The starting design was an 81-residue minibinder against the Mei2-like C-terminal RNA recognition motif domain-containing protein of Rhodocollybia butyracea.

Target: MLRNIPFHLKMENIKALIWEACPERIDFIYLPLHNQHLGRNAGYAIVNFITTNDLAQFYAIKNGHAWSGTAVADKVVEIVYAHCQGKTGLVHKFFVNPKHSIRHLPEEYRPCIFHSEGPLAGKPETIDEAVLKIVPGPDRPVSK

Starting binder: SIYEIPEQNLIVNVTVMIVRGKILIAYDITVNGKPAPPIIDELYGPKLNPKGLSGKLSRKQRRALRRIIREARRRARRAQQ

All structures and outcomes here were computed by a model, and none was measured in an assay.

The binder laid its strands across a target helix. Binder M17, V19, R20, L24 and I40 together covered target L55, A56, Q57, Y59, A60 and I61. Binder K22 hydrogen-bonded to the backbone of target A60, D28 to target T52, and E42 to target Y59. Binder residues 37 to 40 and S54 also reached the target loop from Y81 to C84. This design was the first reference, the best design so far against which each variant was judged.

## Variant 1: R20->L, I40->N

Computationally, the binder carrying R20->L and I40->N bound far less favorably than the reference. No reliable pose emerged. R20 had rested on target I61, and I40 on target L55, A56 and Y59. Polar asparagine plausibly suited that nonpolar patch poorly, though neither mutation was tested alone.

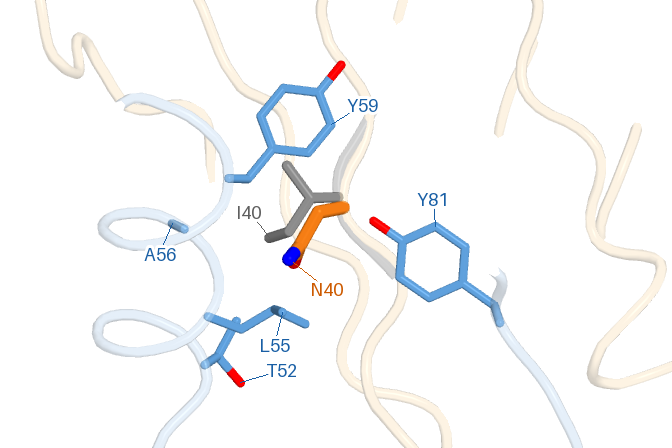
I40->N laid onto the earlier pose near target L55, A56, Y59 and Y81, with the old side chain gray, the new one orange and target residues blue. Here and below, any dashes link polar atoms that lie close in one sampled model; the text goes by what most predictions agree on, which may be fewer bonds.

## Variant 2: A36->K, E42->H

Per the model, A36->K with E42->H probably impaired recognition of the target. Loop position 36 made no stable contact either way. Histidine lost the hydrogen bond and packing that E42 had with target Y59, and the binder shifted, also drawing L24 off that tyrosine. Weaker engagement of Y59 may have contributed.

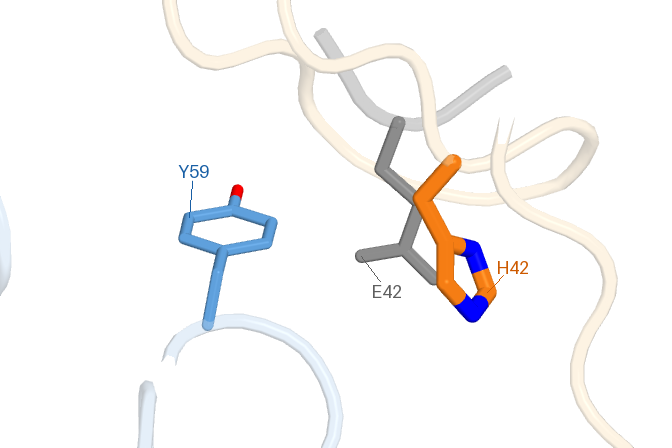
E42->H beside target Y59.

## Variant 3: P38->K, E42->I, G52->Y

The takeaway for P38->K, E42->I and G52->Y was a steep fall in predicted binding. The model could not place the binder confidently. The mutations removed a rigid proline against target T52, a hydrogen-bond partner for target Y59, and a flexible glycine grazing target residues 81 to 83. Any of these could have mattered.

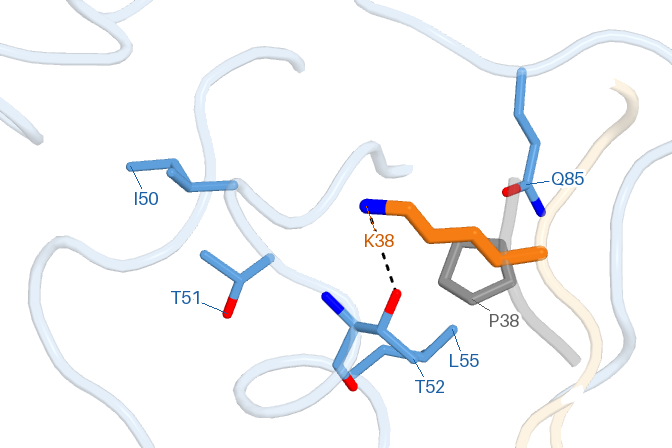
P38->K near target T51, T52, L55 and Q85.

## Variant 4: V19->F, L48->M

On a quick pass, V19->F with L48->M seemed to hurt predicted binding. Phenylalanine kept the valine's contacts with target Q57 and A60 and added A56. Methionine settled against target Y81, which L48 had only brushed. These added contacts did not explain the decline.

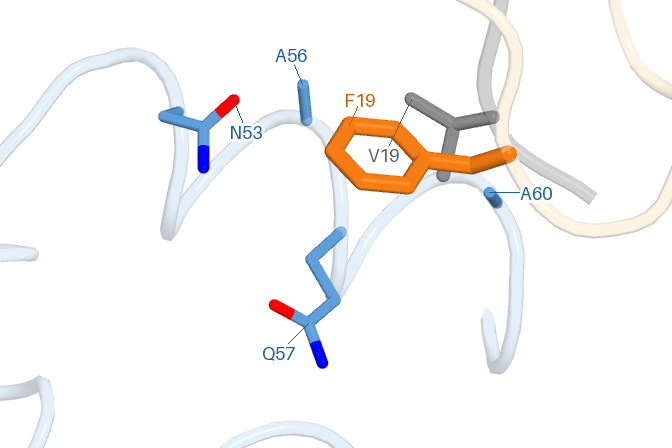
V19->F facing target N53, A56, Q57 and A60.

## Variant 5: P37->Q, E42->F, L53->I

The bottom line on P37->Q, E42->F and L53->I was poorer predicted binding. Q37 traded the proline's contact with target C84 for Y81, Q85 and a hydrogen bond to the A82 backbone. F42 lay against target Y59 and A60 without the glutamate's hydrogen bond, and I53 lost a faint contact with the target loop. As the pose shifted, binder L24 left target A56 and Y59, so gains at the loop may have cost fit along the helix.

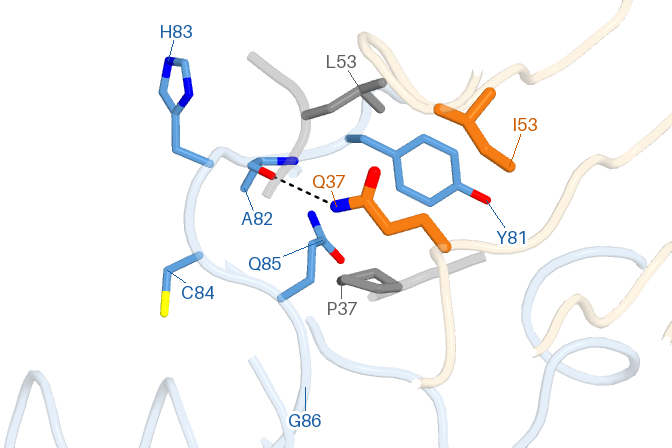
P37->Q and L53->I near target residues Y81 through G86.

## Variant 6: R20->W, I40->M, S54->R

The binder carrying R20->W, I40->M and S54->R was computed to bind much less favorably. It had no dependable pose. Besides the positions facing target I61 and the helix patch, this changed S54, whose backbone had bonded to that of target A82. Both variants altering R20 and I40 fared badly, suggesting that at least one of the two was hard to replace.

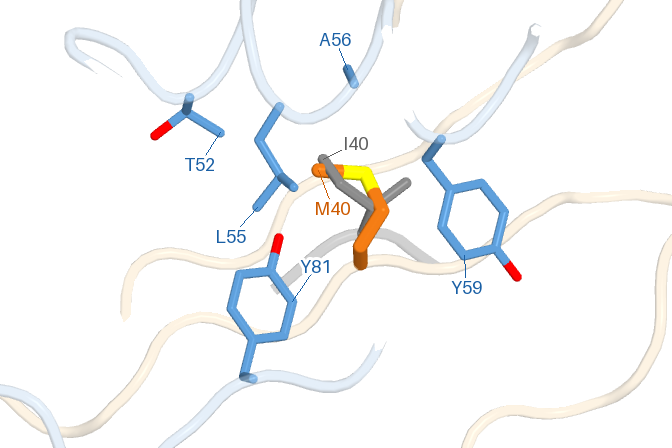
I40->M near target L55, A56, Y59 and Y81.

## Variant 7: N49->A

Per the model, N49->A probably enhanced recognition of the target. The loop asparagine had made no stable contact and alanine only grazed target Y81, but the binder repositioned. Binder V19 gained target I61, P37 gained Y81, and L24 moved from Y59 to A60. E42 left target Y59 altogether, so that hydrogen bond was dispensable in this pose.

Binder L48 now nestled among target L55, Y59, I79, V80 and Y81. The smaller neighbor may have let the leucine settle there. This variant became the reference.

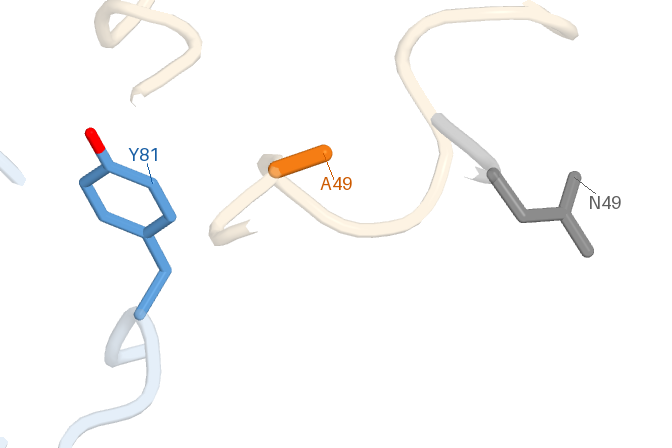
N49->A near target Y81, with the old binder laid onto the new pose.

## Variant 8: L48->K

For L48->K, the takeaway was sharply deteriorated binding in the prediction. Lysine kept none of the leucine's contacts, and the binder slid back toward its starting arrangement, with E42 again bonded to target Y59. Burying a charge is costly, which probably kept lysine out of this hydrophobic pocket.

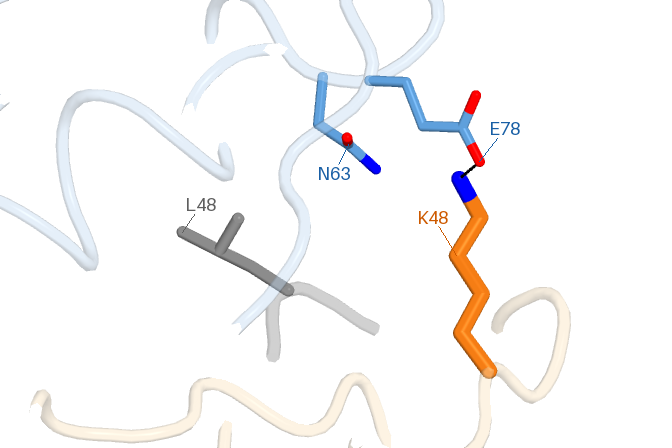
L48->K near target N63 and E78, with the old binder laid onto the new pose.

## Variant 9: K22->Y, L48->V

A quick look at K22->Y with L48->V suggested severe harm to modelled binding. No trustworthy pose was found. Tyrosine replaced the lysine bonded to the backbone of target A60, and the shorter valine may not have reached into the leucine's pocket. The two effects could not be separated.

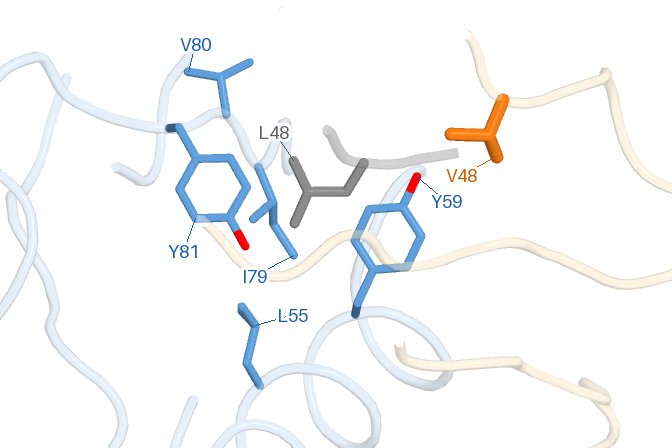
L48->V laid onto the earlier pose among target L55, Y59, I79, V80 and Y81.

## Variant 10: K47->E

On balance, K47->E gave poorer predicted binding. K47 had only skimmed target Y59, and glutamate made no lasting contact. The pose moved, separating binder M17 from target N53, V19 from I61, and L24 from A60, while E42 regained its bond to Y59. The cost seemed indirect, arising from how this design sat.

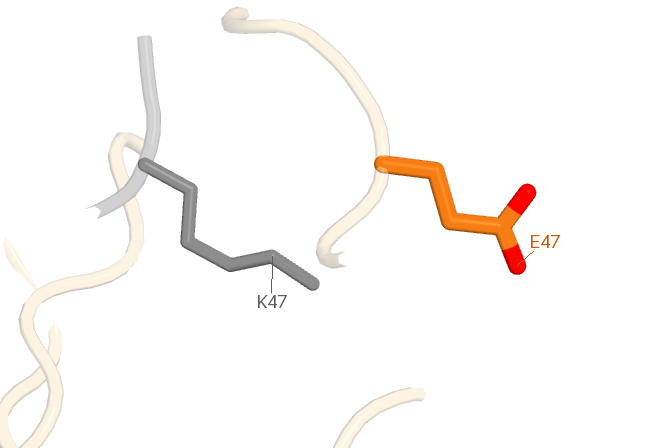
K47->E with the old binder laid onto the new pose and no target residue near enough to draw.

## Variant 11: Q8->L, I18->T, L24->I

Computationally, the binder with Q8->L, I18->T and L24->I bound more favorably than the reference. Positions 8 and 18 stayed clear of the target, and I24 kept target A60 but lost A56. Isoleucine and threonine both suit strands, so a steadier sheet was possible, but the contacts did not account for the gain. All three mutations entered the reference.

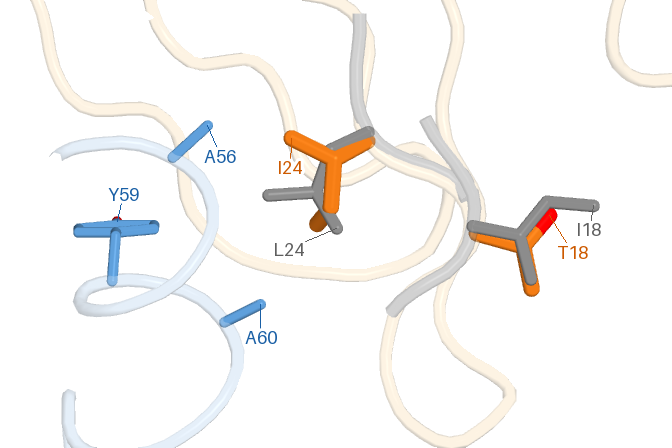
L24->I and I18->T, shown with target A56, Y59 and A60.

## Variant 12: M17->H, P46->Y, A49->W

According to the model, M17->H, P46->Y and A49->W together probably impaired recognition. H17 kept target N53 and A56 and added a hydrogen bond to N53. Y46 only brushed target Y59, where proline had packed, and W49 merely grazed target Y81, as alanine had. Binder K51 gained target Y81, but L48 lost L55. Bulky rings on either side of the leucine may have disturbed its fit.

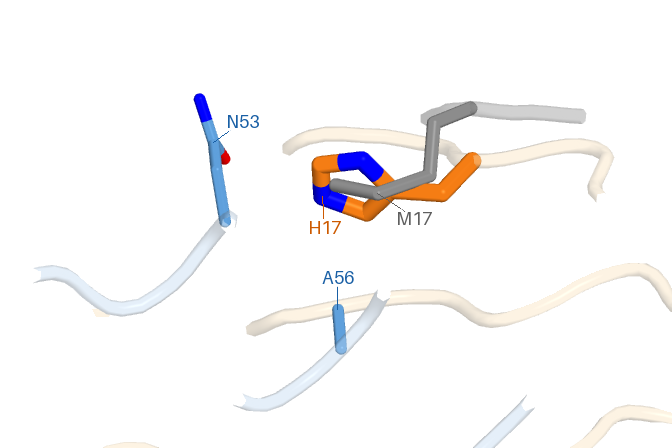
M17->H beside target N53 and A56.

## Variant 13: A26->I, D41->A

The takeaway for A26->I with D41->A was improved predicted binding. A26 had scarcely reached target T52, whereas isoleucine covered T52, N53 and A56. Position 41 stayed out of contact. Binder K47 gained a backbone hydrogen bond to target Y59, while D28 left T52 and I40 left Y59. Filling space against the helix was a plausible benefit, although A26->I was never tested alone. Both mutations were carried forward.

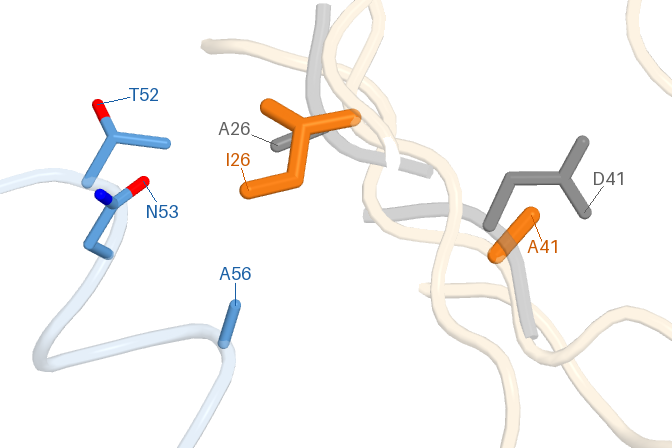
A26->I and D41->A, shown with target T52, N53 and A56.

## Variant 14: I69->R

At a glance, I69->R seemed neutral for predicted binding. This position in the binder's helix made no stable target contact with either residue, which probably explained its tolerance of a charge. The reference was kept.

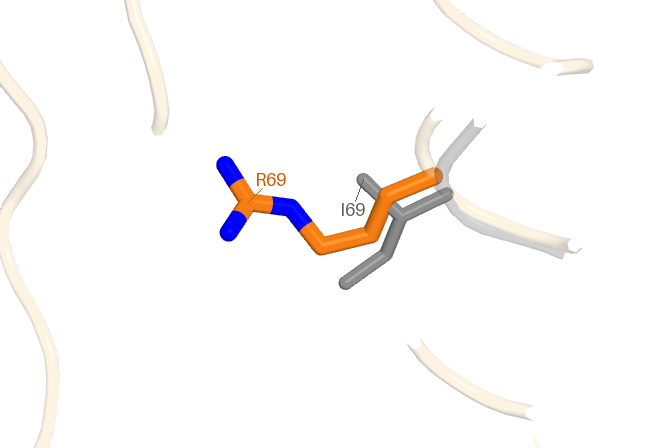
I69->R, with no target residue near enough to draw.

## Variant 15: K47->E, I69->R

The bottom line on K47->E with I69->R was essentially unaffected predicted binding. E47 lost the backbone hydrogen bond and only skimmed target Y59, while R69 remained out of contact. K47->E had been costly in an earlier reference, so its effect apparently depended on the surrounding design. Neither mutation was retained.

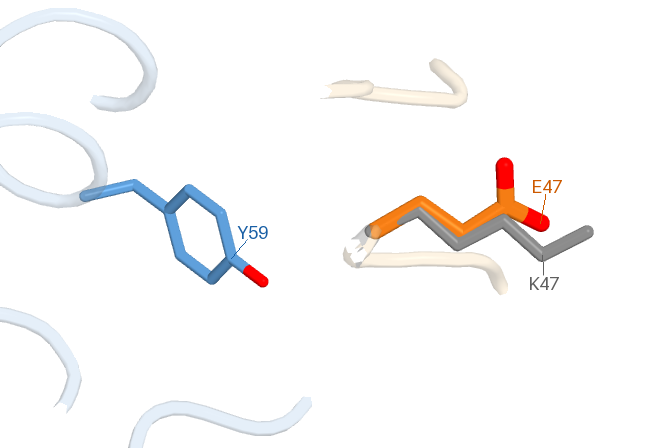
K47->E near target Y59.

## Variant 16: K34->R

The binder carrying K34->R was computed to bind comparably to the reference. The swap preserved a positive charge in a loop that had no lasting target contact at this position. The reference stood.

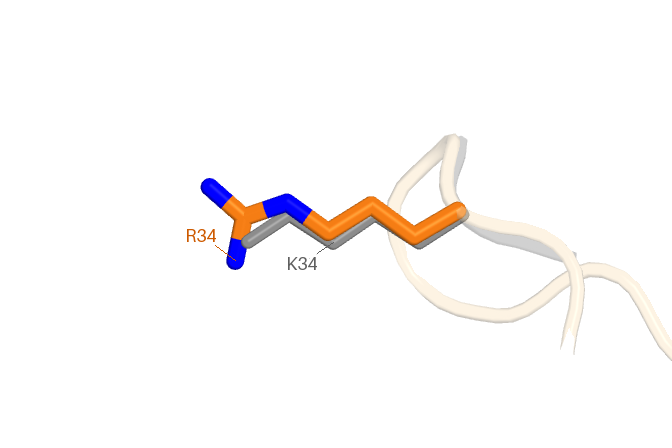
K34->R, with no target residue close enough to show.

## Variant 17: K47->E, S54->A, I69->R

Per the model, K47->E, S54->A and I69->R probably left recognition intact. Here E47 kept the bond to target Y59, which used the binder's backbone and so did not require lysine. S54 no longer touched the target in this reference, and neither A54 nor R69 made contact. These mutations were not adopted.

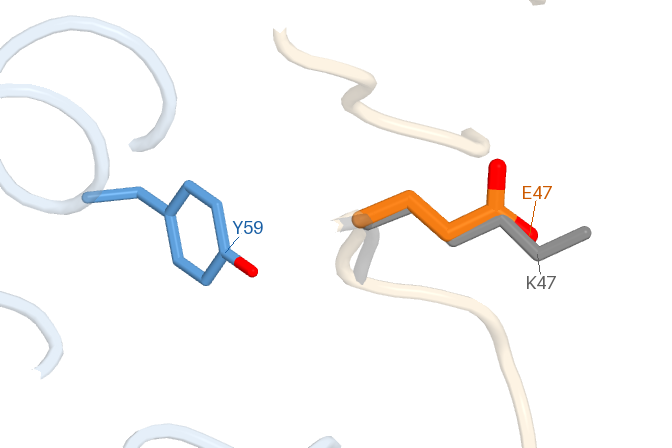
K47->E alongside target Y59.

## What the target wants

The best design was variant 13, which carried Q8->L, I18->T, L24->I, A26->I, D41->A and N49->A. It was predicted to bind far better than the start, with a confidently modelled interface.

Final binder: SIYEIPELNLIVNVTVMTVRGKIIIIYDITVNGKPAPPIIAELYGPKLAPKGLSGKLSRKQRRALRRIIREARRRARRAQQ

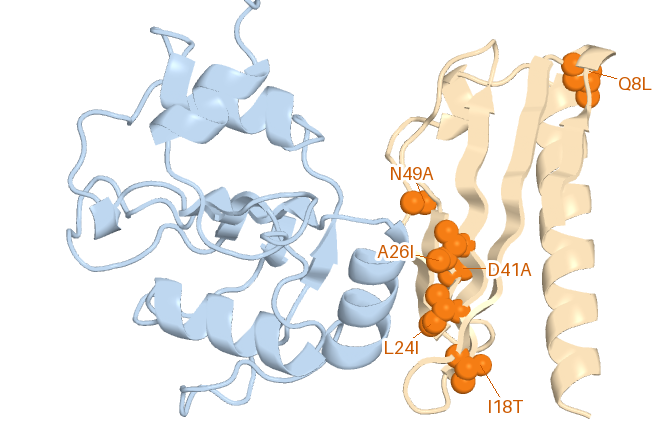
The final complex, with the target pale blue, the binder pale orange and side chains that differ from the start as orange spheres.

The predictions favored leucine at binder position 48, in the pocket formed by target L55, Y59, I79, V80 and Y81, with a small alanine next to it at 49. Along the target helix they favored branched aliphatic side chains: binder V19 on Q57, A60 and I61, I24 on A60, I26 on T52, N53 and A56, and I40 on L55 and A56.

Binder prolines 37 and 50 lay against target Y81, while P38 rested on T52 and bonded to Y81 through its backbone. Binder R20 covered target I61, K22 bonded to the A60 backbone, and the backbone at 47 bonded to Y59. Binder positions 34 and 69 tolerated the changes tried.

The predictions argued most directly against a positive charge at binder position 48. From combined mutations, they also cautioned against replacing R20, K22, P38 or I40, shortening L48, or putting bulky rings at 19, 46 and 49. Added contacts alone did not ensure better predicted binding, and the favored designs all kept the leucine seated in its pocket.